# A nanobody against a Braunvirinae DNA helicase

The starting design was a 126-residue nanobody (VHH) set against the strands and loops of a Braunvirinae DNA helicase, possibly a single domain of it. Nothing was measured in the lab: the structures were predicted, and each effect was judged from the modelled interface.

Target: MKLICTNVIKDFNDAFNKGSEYNATEFKNDMCLITGDRPHKNHDTFQALKCLDYVVIPGIATFKVTE

Starting design: QVQLVESGGGPVEAGGSLRLSCAASGRTSSISAMAWFRQAPGKEREFLSVLNYFDGLISIADSVKGRFTMSRDPAKITVYLQMNGLKPEDTAVYYCAAFSVRYDGGPINLDESADWGQGTQVTVSS

Structure prediction before any mutation:
Amino acid sequence: MKLICTNVIKDFNDAFNKGSEYNATEFKNDMCLITGDRPHKNHDTFQALKCLDYVVIPGIATFKVTE
Amino acid sequence: QVQLVESGGGPVEAGGSLRLSCAASGRTSSISAMAWFRQAPGKEREFLSVLNYFDGLISIADSVKGRFTMSRDPAKITVYLQMNGLKPEDTAVYYCAAFSVRYDGGPINLDESADWGQGTQVTVSS
């Protein structure tokens, strides 16, 4: 599925940028993996949580699902 | 290290309400998010809600929409879970989690990225 970044902390602008699109795995048990623009400190995927209005990487970034 | 203490659990009758609290202590300045989870006997841990401190966003899982509400203390790293309309299937140990910005990347599970409390038991009788 595709996500649009709605917010991200400054320290993670190497992986995510507000307004950009990102690929994610489908949800399993309200979780997915999101692939960022490039690895942040040797990691290229981030676990995220499915919420009512957002997909959330806790404390790092928020996203909305696009069609 | 961050220490988390959950409180406010206990027995409650079906249809009742409880308010859980989680107070963080120790190295709290690096905490960027707090979350609530629960685990019933024989089941996997279930996500309930998360607060991001960087933008103040509070988000809740679909499964508890309309019954559970997360909030925070404006002055300290303390979060709350207001649980209304409780049902026997809400019986579980409820856990608080704190996420810190020191994430070093890669596919992570919640155990690697979070500090966890010991949990507080909620038991809903019919």

Numbering is sequential along each chain, not by an antibody scheme. The binder's CDR2 covered much of the site. Its F54 lay across target N7, I9, G59, I60 and A61, while its N52 and D55 hydrogen-bonded to the target's G59 backbone and N7, respectively. Binder A33 and F99 met target P58, framework F47 rested on target L49 and C51, and CDR3 reached target H43.

Each step mutated the binder and was compared with the template, the best design up to that point.

## CDR3 and the residues around target P58

Step 1 made D104W in CDR3, where the aspartate had only grazed target H40, K41 and H43. The predicted complex appeared as stable as the template's. The tryptophan leaned on target K41, and binder L110 picked up target M31, but neither brought a net benefit, so the template stayed.

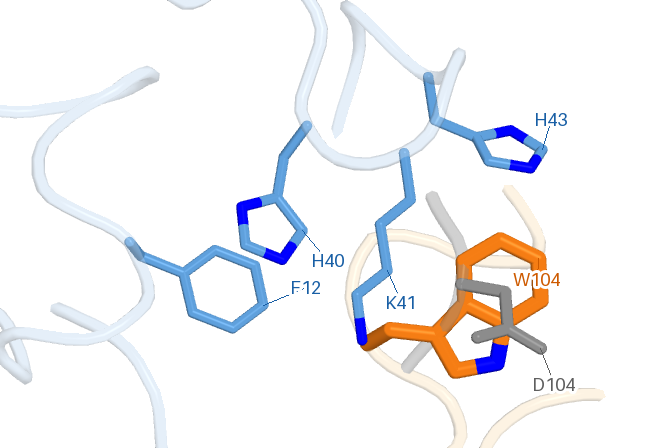
D104W near target H40, K41 and H43, with the old side chain gray, the new one orange and target residues blue, as in all close-ups. The close-ups each come from a single predicted structure, whose polar contacts are dashed; some don't hold up in repeat predictions, and the text doesn't count them.

Step 2 combined A33I in CDR1 with Y103S in CDR3. The alanine had sat against target P58, and the tyrosine had brushed target K41. With both changes, the binder was expected to grip more loosely than the template. It could not be placed reliably. A branched isoleucine may have crowded the proline, though the loss of the tyrosine could also have mattered.

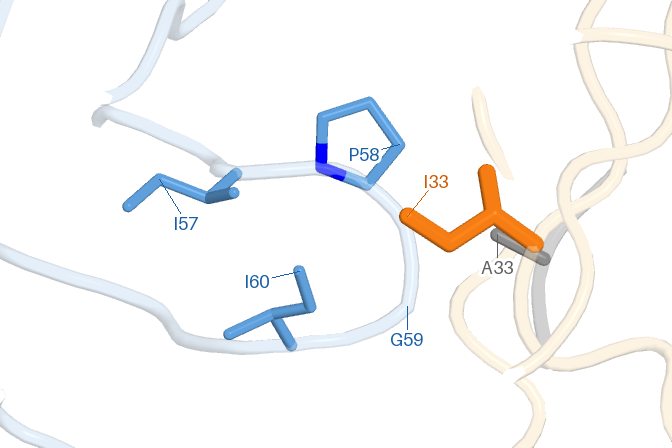
A33I beside target I57, P58, G59 and I60, with the variant laid onto the earlier design's pose.

Step 3 paired I108S and N109D, at CDR3 positions that both skimmed target Q47. Per the model, the pair probably enhanced recognition of the target, and it became the template. The new residues still only skimmed that glutamine, so contacts did not explain the gain. More polar side chains may have suited this stretch of loop, but neither mutation was tested alone.

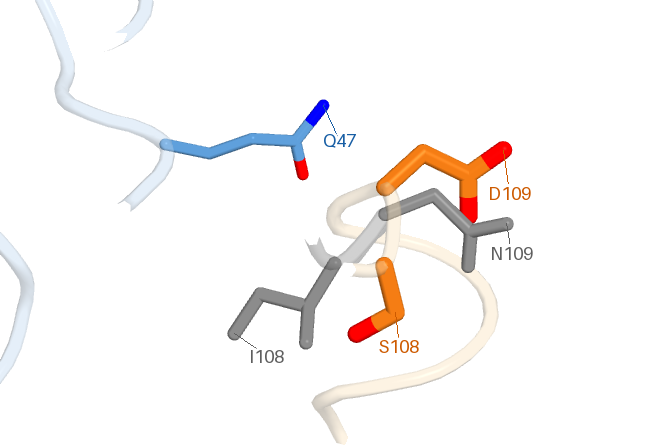
I108S and N109D next to target Q47.

Step 4 made N52D and Y103D. Binder N52 had hydrogen-bonded to the backbone of target G59, and Y103 now rested on target H40. The mutations yielded a looser predicted binder. D52 kept the backbone bond, while D103 made only faint contact with target K41. Placing a charge in the interface at 52, or losing the ring at 103, could have been the cost.

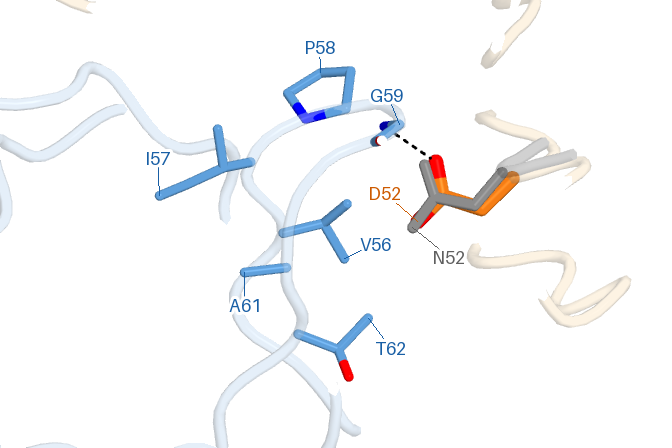
N52D among target V56, I57, P58, G59, A61 and T62.

Step 5 introduced A33F and S59F, replacing small residues that had touched target P58 and C51, respectively. The modelled complex appeared far less stable than the template's, and no dependable binding mode emerged. One or both rings probably lacked room.

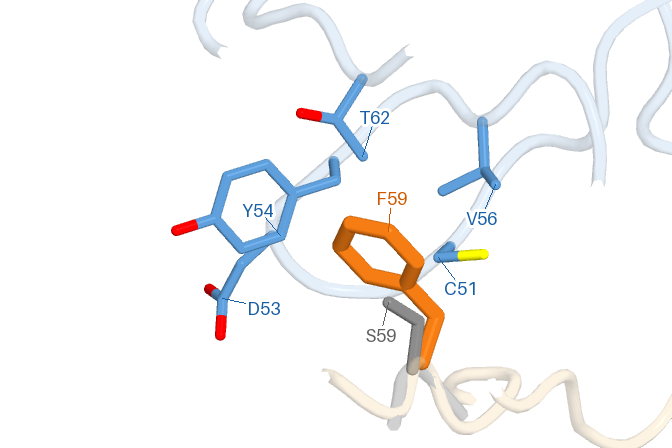
S59F near target C51, D53, Y54, V56 and T62, with the variant laid onto the earlier design's pose.

Step 6 joined D55E to F99G. The aspartate had hydrogen-bonded to target N7, and the phenylalanine had covered target P58. The binder was predicted to hold the target far more loosely, and its placement became uncertain. Glutamate may have overshot the asparagine, while glycine removed a ring from the proline and could have made CDR3 more flexible.

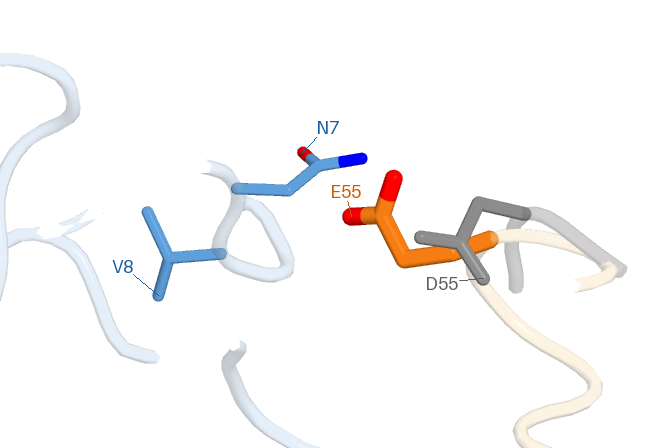
D55E near target N7 and V8, with the variant laid onto the earlier design's pose.

Step 7 made G106L and D109T, at positions in marginal contact with target H43 and Q47, respectively. In the model, these probably impaired recognition. Both contacts stayed marginal, leaving the decline unexplained. The leucine had added bulk without finding a surface to cover, and the threonine had removed a charge.

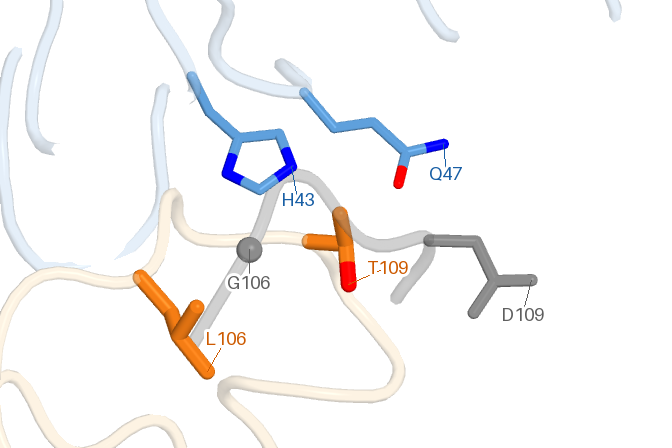
G106L and D109T with target H43 and Q47.

## CDR2 and binder position 103

Step 8 combined S59R and S108L. The first serine had lain against target C51, and the second had been at the edge of target Q47. The result was a weaker predicted binder than the template. R59 reached target C51 and Y54, L108 met target F46, and binder F54 gained target A61. However, binder D55 lost its bond to target N7, binder L57 left target Y54, and binder I60 lost its backbone bond with target L52. The long arginine may have shifted CDR2.

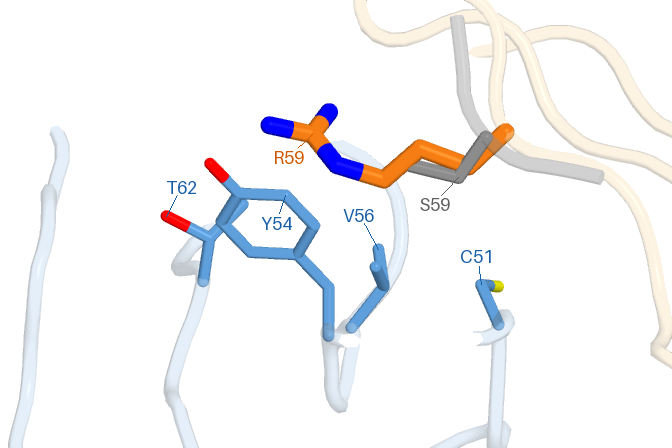
S59R among target C51, Y54, V56 and T62.

Step 9 made F54Y and Y103F, adding one hydroxyl and removing another. Binder F54 had covered target N7, I9, G59 and I60, and Y103 had touched target H40. The computed complex appeared much less stable. The new tyrosine kept N7 and I9 but lost G59 and I60, and F103 had no lasting contact. The snug site around binder position 54 may have had no room for a hydroxyl, though the change at 103 could have contributed.

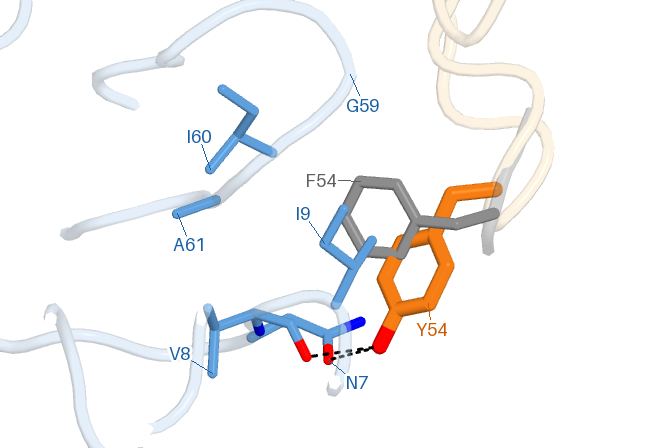
F54Y among target N7, V8, I9, G59, I60 and A61.

Step 10 tested Y103K alone, again removing the ring that lay on target H40. The binder was expected to grip about as tightly as the template, which was retained. K103 made a backbone hydrogen bond to target K41. An aromatic residue therefore seemed dispensable here, casting some suspicion on the partner mutations in the earlier pairs that changed this position.

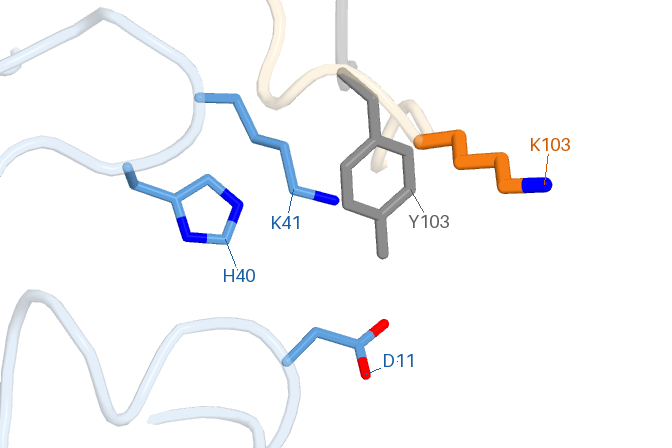
Y103K near target D11, H40 and K41.

Step 11 made L57F in CDR2, where the leucine had contacted target Y54 and T62. According to the model, this probably improved recognition, and it became the template. The phenylalanine kept both contacts and added target V56, so its broad ring likely covered this largely hydrophobic patch more fully. Binder F47 gained target D30, binder F54 gained target V8, and binder S108 formed a backbone bond to target Q47. Hydrogen bonds from binder E44 to target N29 and from binder I60 to target L52 were lost.

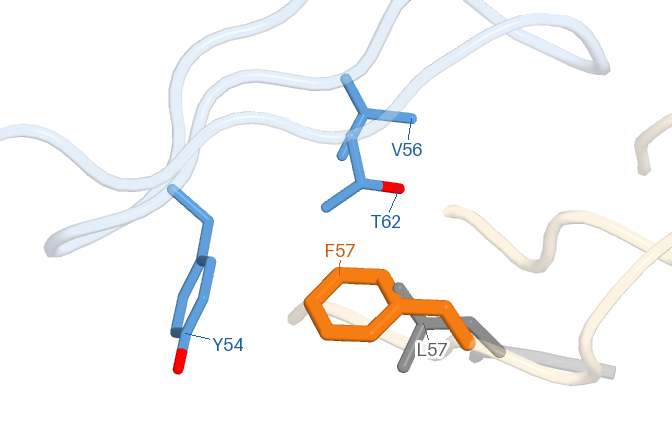
L57F against target Y54, V56 and T62.

Step 12 paired D55E with P107T. Binder D55 had been in close, hydrogen-bonded contact with target N7, and P107 had made a backbone bond to target Q47. The pair yielded a far looser predicted binder. Both bonds disappeared, leaving E55 just within reach of target N7 and T62, and T107 of target H43 and F46. Binder F57 also lost target V56, among other shifts. As in step 6, glutamate may have been too long, and removing proline could have relaxed the loop's shape.

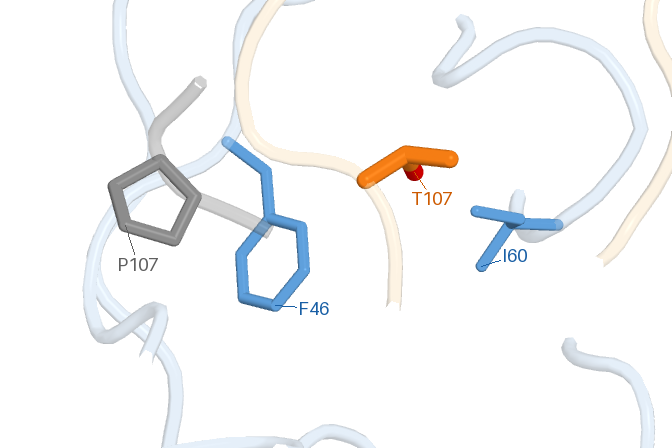
P107T near target F46 and I60, with the old binder laid onto the new pose.

Step 13 introduced V50W and F54L. The valine had fitted against target L49 and V56, and the phenylalanine had spanned target N7, V8, I9, G59 and I60. The predicted complex appeared far less stable, with no trustworthy arrangement of the two chains. Tryptophan may have overfilled one site, and leucine may have underfilled the other.

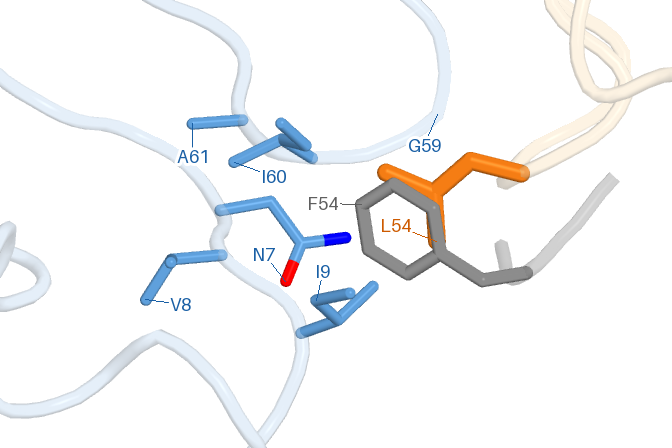
F54L with target N7, V8, I9, G59, I60 and A61.

Step 14 made N52S and Y103F. Binder N52 had bonded to the backbone of target G59. In this template, Y103 had bonded to the backbone of target Q47 and touched target P58. The variant was expected to grip far more loosely, and the model could not settle on its position. Serine may have been too short to reach the backbone, and phenylalanine had no hydroxyl to offer. Since lysine had been tolerated at 103 on an earlier template, N52S was a plausible but unproven cause.

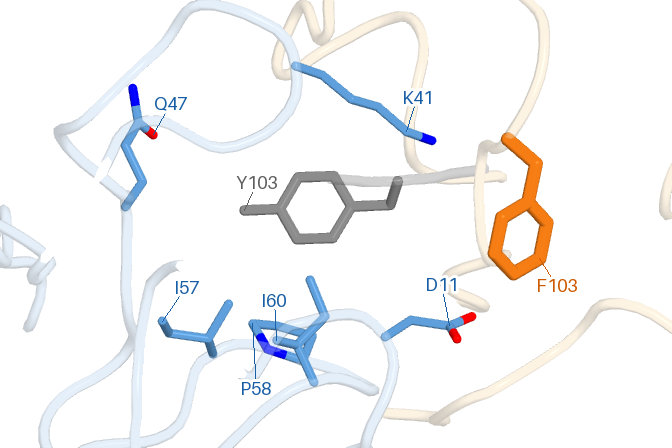
Y103F near target D11, K41, Q47, I57, P58 and I60, with the variant laid onto the earlier design's pose.

## CDR3 along target F46 to L49 and P58

Step 15 combined F99Y and G106Y. The phenylalanine had rested on target P58, and the glycine had made a backbone bond to target H43. Per the model, the pair probably strengthened recognition, and it became the template. Y99 stayed on the proline, while Y106 kept the backbone bond and settled among target F12, F46, I57 and I60. Binder F47 gained target K50, and binder D111 formed a salt bridge with target K28. Filling that hydrophobic patch, which leucine had not engaged in step 7, was the likeliest reason, although neither mutation was isolated.

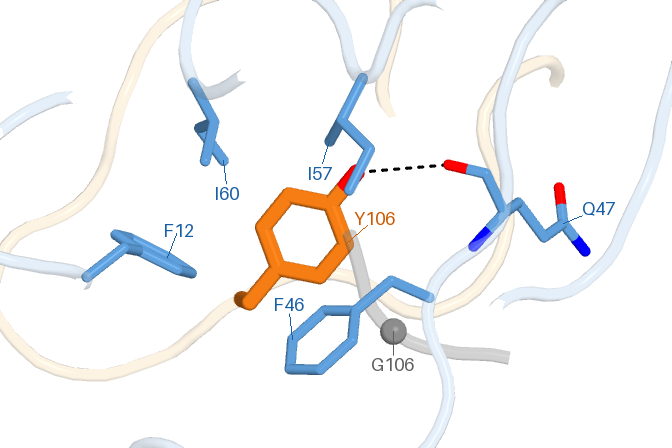
G106Y among target F12, F46, Q47, I57 and I60, with the old binder laid onto the new pose.

Step 16 made Y106F and L110M. The tyrosine had occupied the patch just described. The leucine had contacted target M31, Q47, A48, L49 and P58, with a backbone bond to Q47. Together the mutations gave a looser predicted binder. M110 preserved all of the leucine's contacts. F106 touched target H43, F46 and I60 but lost F12, I57 and the backbone bond. This suggested that the hydroxyl helped seat the ring, though methionine's flexibility may also have cost something.

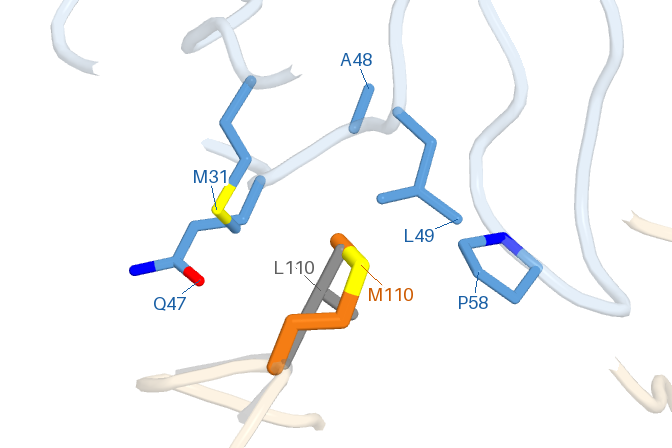
L110M among target M31, Q47, A48, L49 and P58.

Step 17 introduced D104P and S108W. The aspartate had no persistent target contact, and the serine had made a backbone bond to target Q47. The modelled complex appeared about as stable as the template's, and the template stayed. P104 remained clear of the target, while W108 kept the bond and leaned on target H43. Binder V101 gained target F12, and binder Y106 traded target H43 and F46 for P58. Gains and losses seemed to cancel.

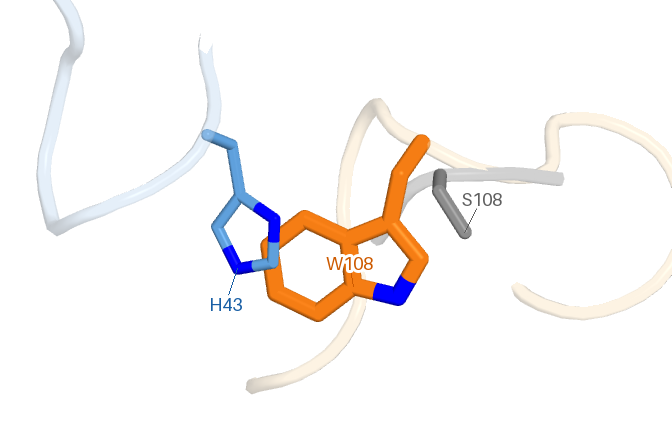
S108W beside target H43.

Step 18 tested L110S alone, replacing the leucine that lay among target M31, Q47, A48, L49 and P58. The binder was predicted to grip far more loosely. Serine retained only a glancing contact with target Q47. Binder F37 lost target L49 and binder F47 lost target D30, and new contacts with target C51 and L52 did not compensate. The leucine had probably anchored CDR3 by burying a hydrophobic surface that a small polar residue could not cover.

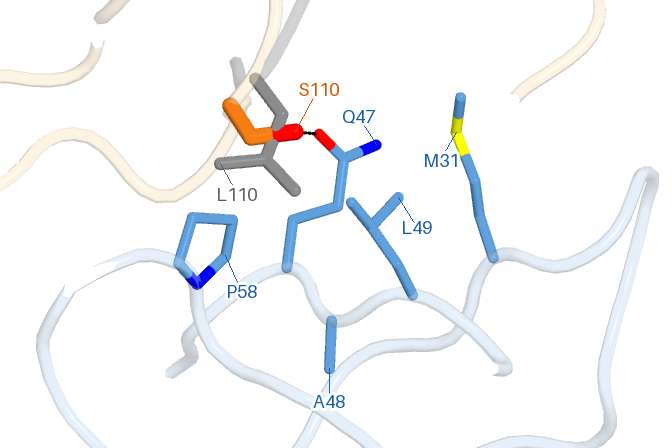
L110S with target M31, Q47, A48, L49 and P58.

Step 19 made Y99W, replacing the tyrosine that rested on target P58. In the model, this probably left recognition intact, and the template was kept. Tryptophan also lay on the proline, while binder S32 lost target G59. The position seemed to accept different aromatic rings without rewarding extra size.

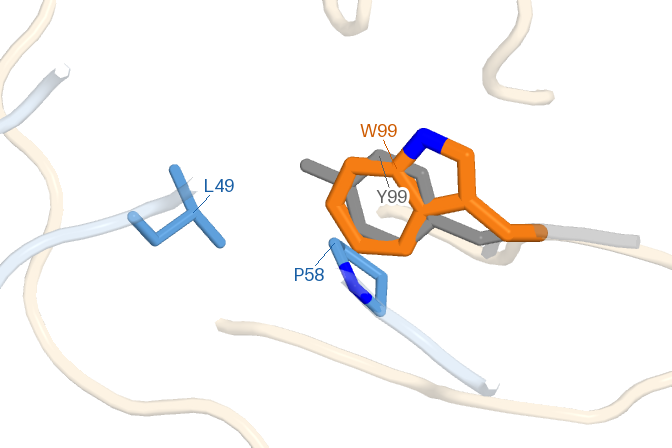
Y99W near target L49 and P58.

## The whole interface

The best design came from step 15 and carried L57F, F99Y, G106Y, I108S and N109D. It was predicted to bind far better than the starting design, with moderate confidence in its interface.

Final design: QVQLVESGGGPVEAGGSLRLSCAASGRTSSISAMAWFRQAPGKEREFLSVLNYFDGFISIADSVKGRFTMSRDPAKITVYLQMNGLKPEDTAVYYCAAYSVRYDGYPSDLDESADWGQGTQVTVSS

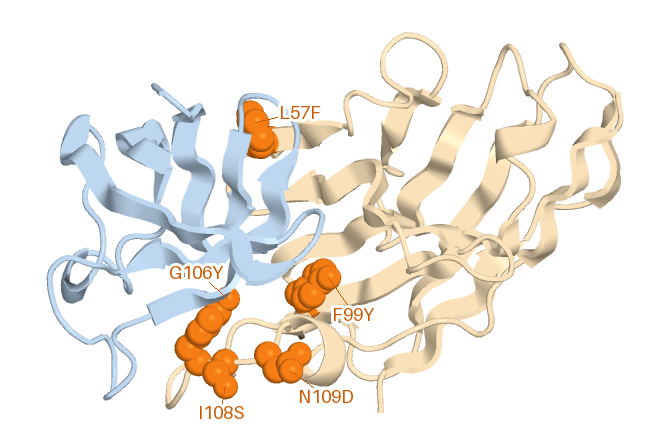
The final complex, with the target pale blue, the binder pale orange and side chains that differ from the start as orange spheres.

The predictions favored close cover of the target's hydrophobic patches. Single mutations gave the clearest evidence: phenylalanine at binder 57 over target Y54, V56 and T62, and leucine rather than serine at binder 110 against target M31, A48, L49 and P58. Paired mutations supported tyrosine at binder 106 among target F12, F46, I57 and I60, and phenylalanine at binder 54 between target I9 and I60. Target P58 appeared to suit an aromatic ring at binder 99.

Among polar residues, the predictions favored keeping binder N52 for the target's G59 backbone and binder D55 for target N7. They also favored binder S108 and D109 as a pair, for unclear reasons. Binder 103, 104 and 108 tolerated some very different side chains, but extra contacts there brought no predicted gain by themselves.

The predictions argued against a small polar residue at binder 110. They also disfavored bulk at binder 33, 50 and 59, glutamate at 55, glycine at 99, and the loss of P107, although each of these was tested only alongside another mutation.